Q: The target is Hypersensitive response-inducing protein, from Hypoxylaceae.

Target sequence: MKFSAAAVLFAAAAAAGSVAERDAVFSVSSFSAGCMRHSTQCVYHFFLSSPGAGEAKPVECSAPGPAGPNGELPEIKQGKCTDAAKSFNVAKVAEGLNFSVTSGEQTASHLIPKSQLVTSDEPNNVVQNYNGPTSFELTQ

Starting binder: MSELERRAYRLLRKAKRSEDFDEIYEYLAQALDIMLNSDNFSFIKRIYEEVDNIYDEVERRQQ

Co-folded model of the target and the binder:
């Protein structure tokens, strides 16, 4: 896939390619999510920044968790960040995974489409991994 | 770095040097147990990546 997260899921965007989003609340970088073969453990990991909010350095967030029934990436109800005022949520929806971050009263989100979730074809362990852009913006 | 984190890295080094697949899988399982109980997010990512890489190497050697 050639489209980065910075362009991908700005809900109002009709155009392919990169579009700057002025209502972005958070920027995600170095995003990774996957489930490990020969194990039922999965890990979400990313860095989070607020370019317009004055944060000096990115916040690190992560959550390990057990894979779902078909080796799927799990839902996360309260993922932790190094800034304890921030948390993240991953919810399964029909279109893929709704990834969101809450900081105080603000919640912003990004839809991870099913096309960015690839399944390993290993005969002993079928597991899901994220294969989309490692950077993207979260919007309200 | 905590003593548990140091132990996890030692287990990974042992796994990389071993030629016994059962031994490798045991070392990796122990390292993953340490990862699961950690609140150090960069350590979690590092252990996950290293274990995955070692599984890849083991599978290549079995071919």
């Amino acid at each position: 896939m050639k489209f980065s997260a910075a362009a991908v899921l700005f809900a109002a965007a009709a155009a392919a390619g990169s579009v700057a989003e002025r209502d972005a609340v958070f920027s995600v970088s170095s995003f990774s999510a996957g489930c490990m073969r020969h194990s039922t453990q999965c890990v979400y990991h990313f860095f989070l920044s607020s370019p317009g909010a004055g944060e000096a350095k990115p916040v690190e967030c992560s959550a390990p968790g057990p894979a779902g029934p078909n080796g799927e990436l799990p839902e996360i109800k309260q993922g932790k960040c190094t800034d304890a005022a921030k948390s993240f949520n991953v919810a399964k929806v029909a279109e893929g995974l709704n990834f969101s971050v809450t900081s105080g009263e603000q919640t912003a989100s990004h839809l991870i489409p099913k096309s960015q979730l690839v399944t390993s074809d290993e005969p002993n362990n079928v597991v899901q991994n994220y294969n989309g852009p490692t950077s993207f913006e979260l919007t309200q | 770095m905590s003593e548990l984190e140091r132990r996890a890295y030692r287990l990974l080094r042992k796994a990389k040097r071993s030629e016994d697949f059962d031994e490798i899988y045991e070392y990796l399982a122990q390292a993953l147990d340490i990862m699961l109980n950690s609140d150090n997010f960069s350590f979690i990512k590092r252990i996950y990546e290293e274990v995955d890489n070692i599984y890849d190497e083991v599978e290549r050697r079995q071919q």

A: All structures and binding effects here come from computation rather than measurement.

Q: What happens with histidine in place of the binder's Leu36 and tyrosine in place of Phe41?

A: Leu36, on helix 2, touches target Gln41 and Pro64. Phe41, on helix 3, covers target Glu60 to Ser62 and Lys80 to Thr82. The pair is computed to be unfavorable. No reliable bound arrangement emerges, and neither change can be blamed separately. The starting binder remains the template, the best design so far.

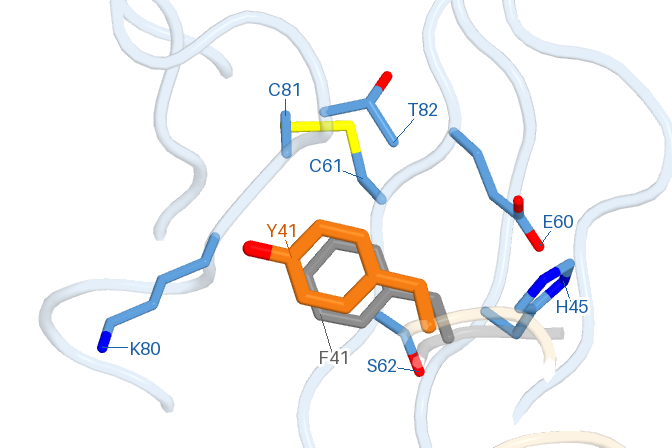
Tyrosine in place of Phe41 is shown near target Glu60 and Lys80, with the old side chain gray, the new one orange and target residues blue. Here and below, any dashes link polar atoms that lie close in one sampled model; a bond that most other predictions lack is treated as absent in the text.

Q: What about asparagine in place of Tyr48, with arginine in place of Glu50?

A: Both sit on helix 3. Tyr48 hydrogen-bonds to the backbone of target Gly34 and Cys35 and lies against Gly34, Met36 and Val43, while Glu50 has no consistent partner. This candidate is computed to be unfavorable, and its placement is too uncertain to describe contacts.

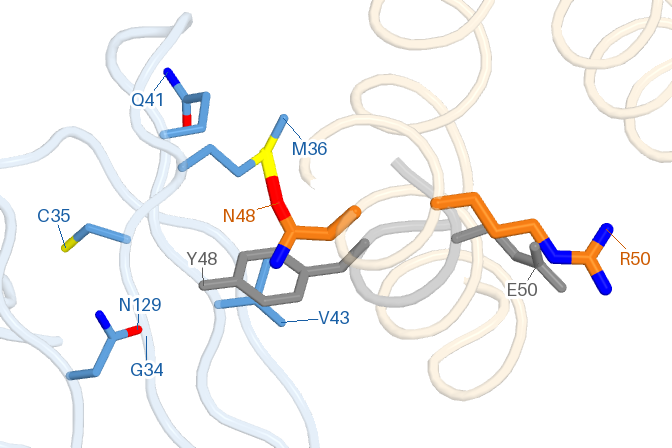
Asparagine in place of Tyr48 and arginine in place of Glu50 appear with target Gly34, Met36 and Val43.

Q: And asparagine in place of Tyr48 alone?

A: Giving up those same ring contacts is computed to be unfavorable even with Glu50 intact. Again there is no dependable placement, but asparagine is probably too small and polar to cover target Met36 and Val43.

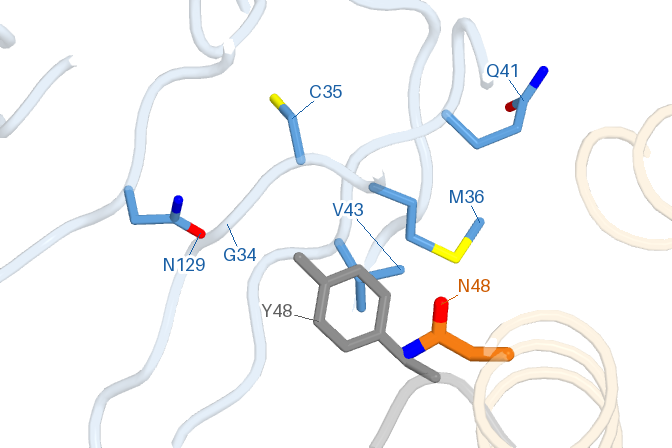
Asparagine in place of Tyr48 is shown with target Gly34, Met36 and Val43.

Q: How does glutamate in place of Asp52 fare?

A: Asp52, on helix 3, makes no lasting target contact. The change is computed to be strongly favorable and enters the template. Glu52 rests against target Met36 and engages Arg37 through a salt bridge and hydrogen bonds involving backbone atoms. Its extra methylene probably brings the same negative charge within reach. Binder Phe21 also meets target His38, although Tyr48 loses its hydrogen bond to target Gly34 and Tyr55 leaves target Met36.

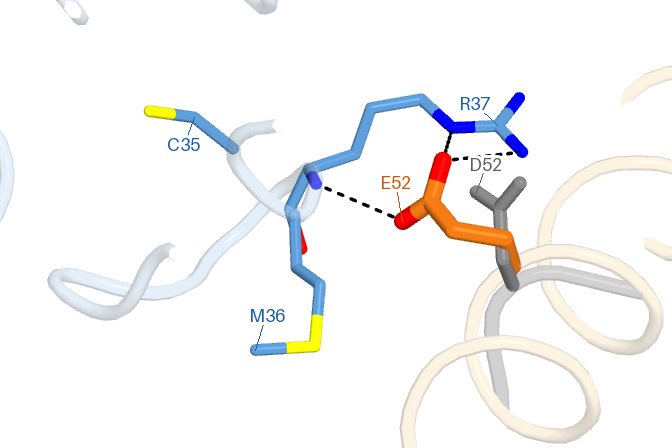
Glutamate in place of Asp52 appears beside target Cys35, Met36 and Arg37.

Q: What does arginine in place of Tyr48 do?

A: The template's ring still covers target Gly34, Met36 and Val43, and replacing it is computed to be strongly unfavorable. Arginine hydrogen-bonds to target Ser32 and still touches Met36 and Val43, but binder Val51 loses target Met36. A flexible, charged chain likely suits this greasy patch less than a flat ring.

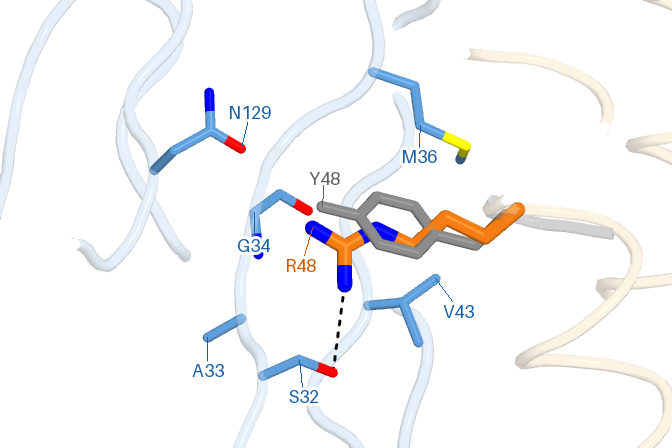
Arginine in place of Tyr48 is shown with target Ser32, Met36 and Val43.

Q: And methionine in place of Leu36?

A: Leucine sits against target Gln41 and Pro64. Here methionine is computed to be unfavorable. It keeps both partners and adds target Gly65, while binder Phe21 loses target His38. Leucine's branched shape may fit better, despite its shorter reach.

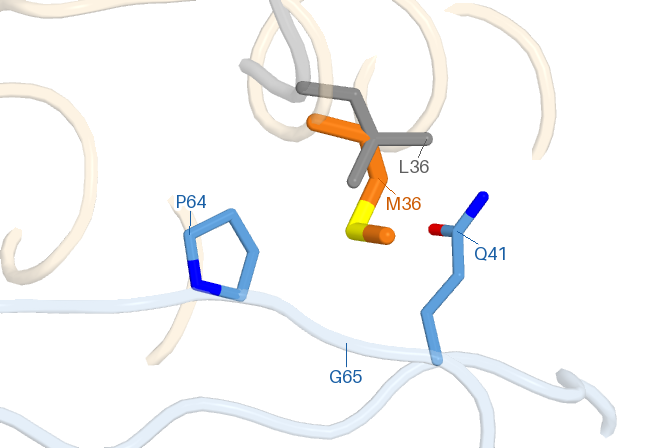
Methionine in place of Leu36 appears with target Gln41, Pro64 and Gly65.

Q: What about aspartate in place of Ser42?

A: Ser42, on helix 3, makes a backbone hydrogen bond with target Glu60. The candidate is computed to be strongly unfavorable, with no trustworthy bound structure. Repulsion between aspartate and that glutamate is a plausible cause.

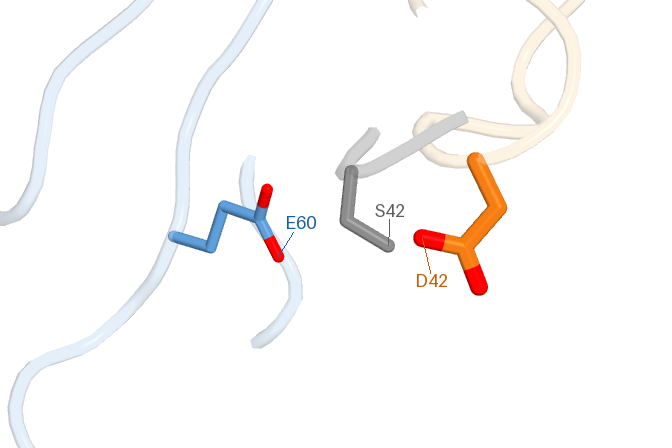
Aspartate in place of Ser42 is shown beside target Glu60.

Q: How about histidine in place of Asp56?

A: Asp56, on helix 3, forms a salt bridge with target Arg37. This change is computed to be strongly unfavorable. Histidine only grazes that arginine, Glu52 loses a backbone hydrogen bond to it, and Phe21 leaves target His38. New hydrogen bonds, from Tyr48 to target Asn129 and Glu59 to target His38, apparently cannot make up for the missing negative charge.

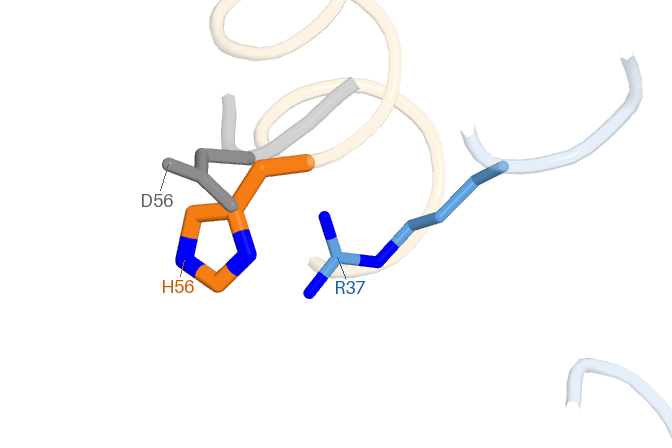
Histidine in place of Asp56 appears beside target Arg37.

Q: What comes of aspartate in place of Phe21, with glutamate in place of Lys45?

A: Phe21, on helix 2, touches target His38. Lys45, on helix 3, lies along target His45 and hydrogen-bonds to Ser32. Together the changes are computed to be strongly unfavorable. Asp21 finds no regular partner, and Glu45 keeps only target His45. Binder Tyr55 gains a hydrogen bond to the backbone of target Arg37 as Glu52 loses one. Losing the ring, reversing the charge or both could be responsible.

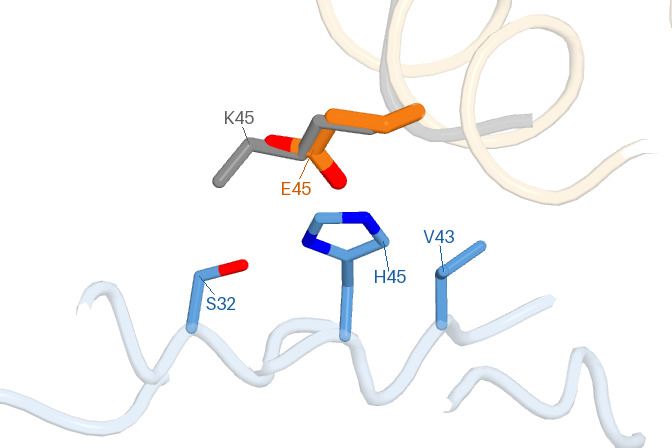
Glutamate in place of Lys45 is shown with target Ser32, Val43 and His45.

Q: And asparagine in place of Ile44?

A: Ile44, on helix 3, leans on target Val43. Asparagine is computed to be strongly unfavorable, and the binder cannot be placed reliably. A polar amide probably pays to shed its water against valine, whose side chain offers no hydrogen bond in return.

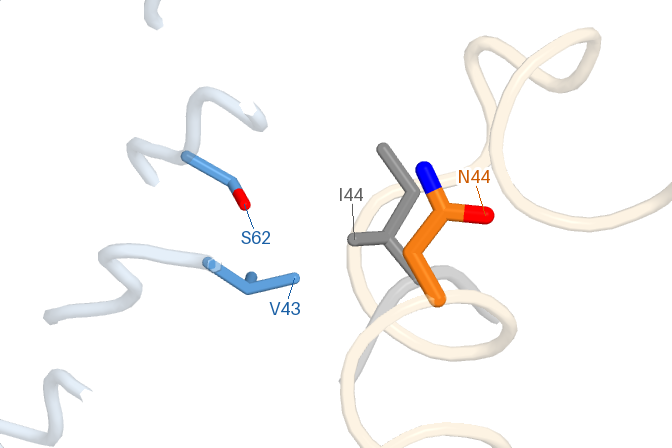
Asparagine in place of Ile44 appears with target Val43 and Ser62.

Q: What about lysine in place of Tyr25, with proline in place of Phe41?

A: Tyr25, on helix 2, touches target His38, and Phe41 covers the patch around target Cys61 and Cys81. The combination is computed to be favorable, so both changes join the template. Lys25 has no persistent contact, while Pro41 keeps the patch except for target Lys80. Ile44 gains target Ser62 and Pro64, and Glu59 hydrogen-bonds to target His38. Phe21 leaves that histidine, and Glu52 loses its salt bridge and a backbone hydrogen bond to target Arg37. Compact proline often suits the start of a helix and may let Ile44 settle closer, but neither change can take sole credit.

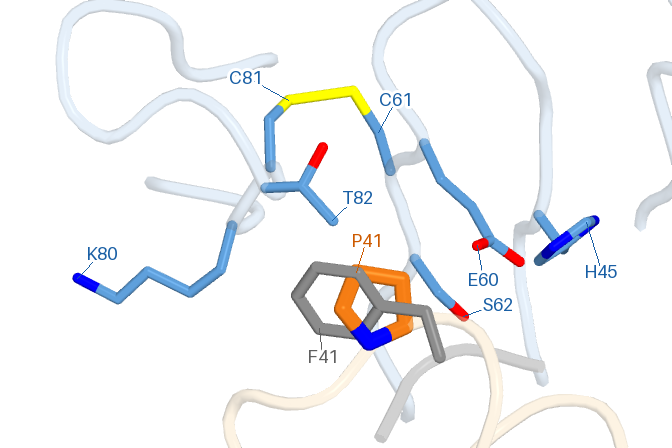
Proline in place of Phe41 is shown with target Glu60 to Ser62 and Lys80 to Thr82.

Q: What does alanine in place of Met35 do?

A: Binder Met35 reaches from helix 2 to target Val43. Shortening it is computed to be strongly unfavorable. Alanine holds no stable contact, Leu36 loses target Gln41, and Ile44 loses target Val43 and Ser62, while Tyr48 picks up target Gln41 and Pro64. Methionine seems to fill a space that keeps its neighbors seated.

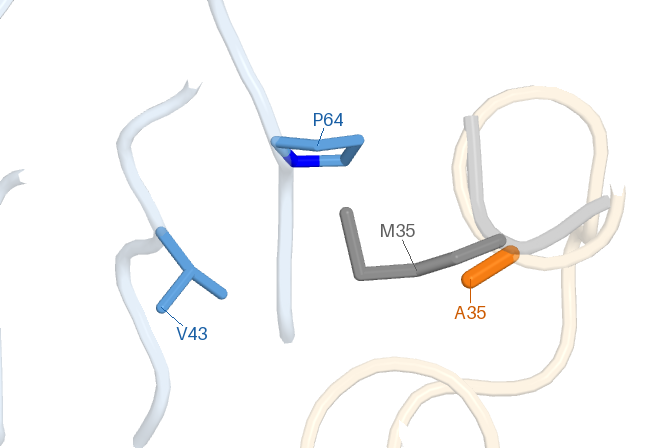
Alanine in place of Met35 appears with target Val43 and Pro64.

Q: And lysine in place of Asp39, with phenylalanine in place of Pro41?

A: Asp39, in a binder loop, just brushes target Lys80. Pro41 touches target Glu60 to Ser62, Cys81 and Thr82. This pairing is computed to be unfavorable. Lys39 has no settled partner, and Phe41 regains target Lys80. Phe21 and Glu52 recover their earlier contacts, while Ile44 and Glu59 give up their recent gains. Repulsion between the lysines or the loss of proline could explain it.

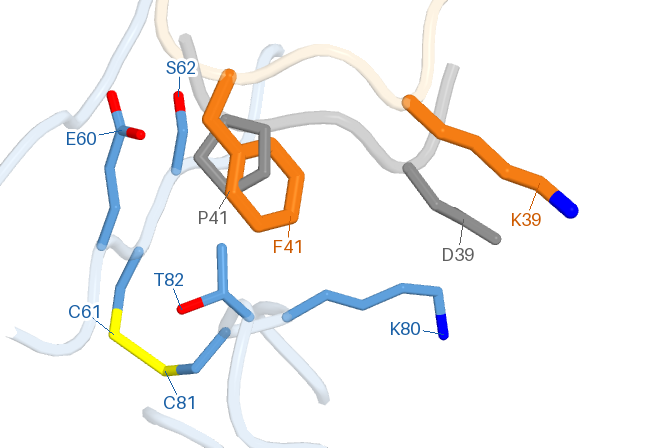
Phenylalanine in place of Pro41 and lysine in place of Asp39 are shown with target Glu60, Ser62 and Lys80.

Q: How does histidine in place of Leu36 fare alone?

A: Leucine still meets target Gln41 and Pro64. By itself, histidine is computed to be unfavorable. It touches and hydrogen-bonds to target Gln41, which binder Met35 now also reaches, but loses Pro64. Nonpolar contact with that proline may be worth more than the hydrogen bond.

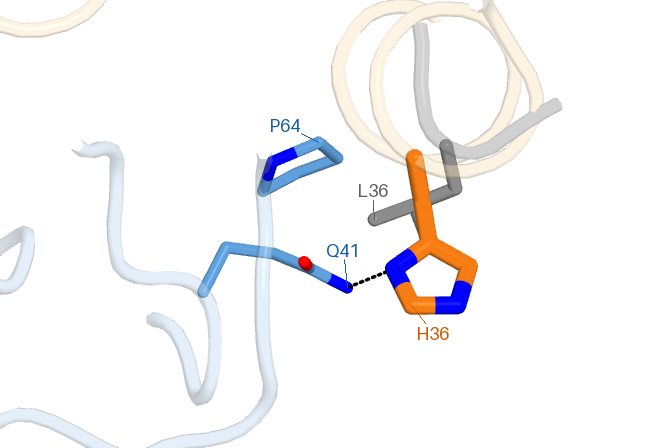
Histidine in place of Leu36 appears with target Gln41 and Pro64.

Q: What about lysine in place of Pro41?

A: Proline occupies the patch around target Cys61 and Cys81. The swap is computed to be unfavorable. Lysine touches target Glu60, Ser62, Lys80 and Cys81 but misses Cys61 and Thr82. Other contacts shift as they do when phenylalanine returns, including Ile44 leaving target Ser62 and Pro64, which suggests a compact residue seats this helix better.

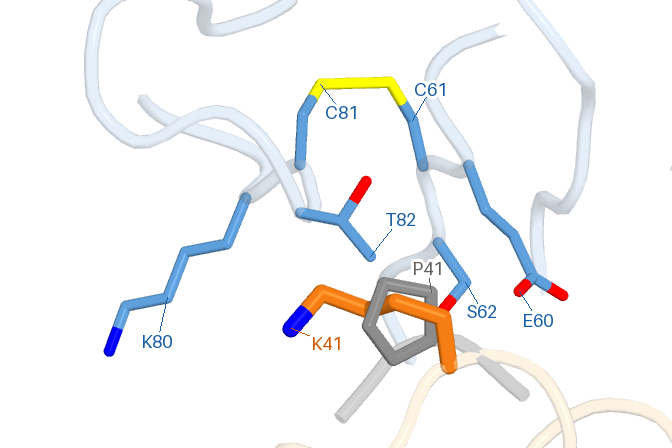
Lysine in place of Pro41 is shown with target Glu60, Ser62, Lys80 and Cys81.

Q: And isoleucine in place of Leu32?

A: Leu32, on helix 2, touches target Met36. Isoleucine is computed to be favorable and enters the template. It keeps target Met36 and adds Gln41, perhaps because its branching fits between them. Phe21 regains target His38, and Glu52 recovers its salt bridge and backbone hydrogen bond with target Arg37. Ile44 loses target Pro64, and Glu59 its hydrogen bond to target His38.

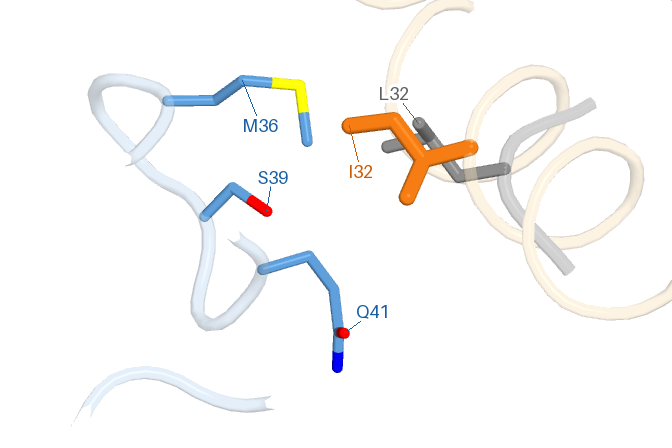
Isoleucine in place of Leu32 appears with target Met36, Ser39 and Gln41.

Q: Which candidate is best overall?

A: The one carrying Lys25, Ile32, Pro41 and Glu52, which is computed to be strongly favorable relative to the start.

Its sequence: MSELERRAYRLLRKAKRSEDFDEIKEYLAQAIDIMLNSDNPSFIKRIYEEVENIYDEVERRQQ

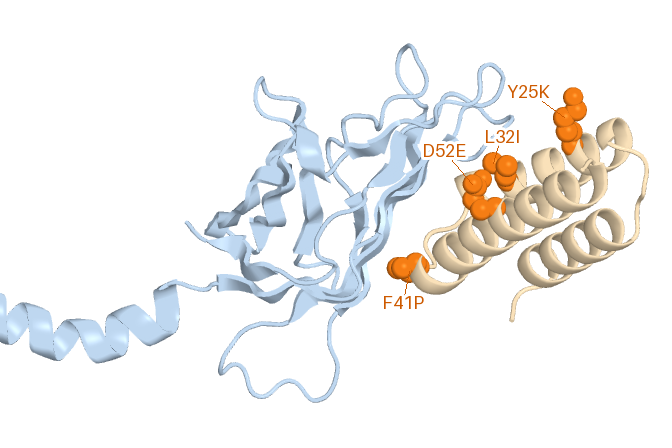
The whole complex shows the target in pale blue and the binder in pale orange, with side chains that differ from the start as orange spheres.

Q: What does this target want from a binder?

A: The predictions favor nonpolar cover for target Met36 and Val43, supplied by binder Ile32, Met35, Ile44, Tyr48 and Val51, with Leu36 against target Gln41 and Pro64. They favor acidic side chains that reach target Arg37, especially Glu52 and Asp56, with Glu59 alongside.

At the start of helix 3, they prefer compact Pro41 and uncharged Ser42 beside target Glu60. The best model also sets Phe21, Lys25 and Tyr55 against target His38, Lys45 against target Ser32 and His45, and Asp39 in a salt bridge with target Lys80, though their separate contributions are unresolved.

On the binder, the predictions argue against shrinking Met35, putting asparagine at 44 or 48, arginine at 48, histidine or methionine at 36, lysine at 41 or aspartate at 42, and removing the charge at 56.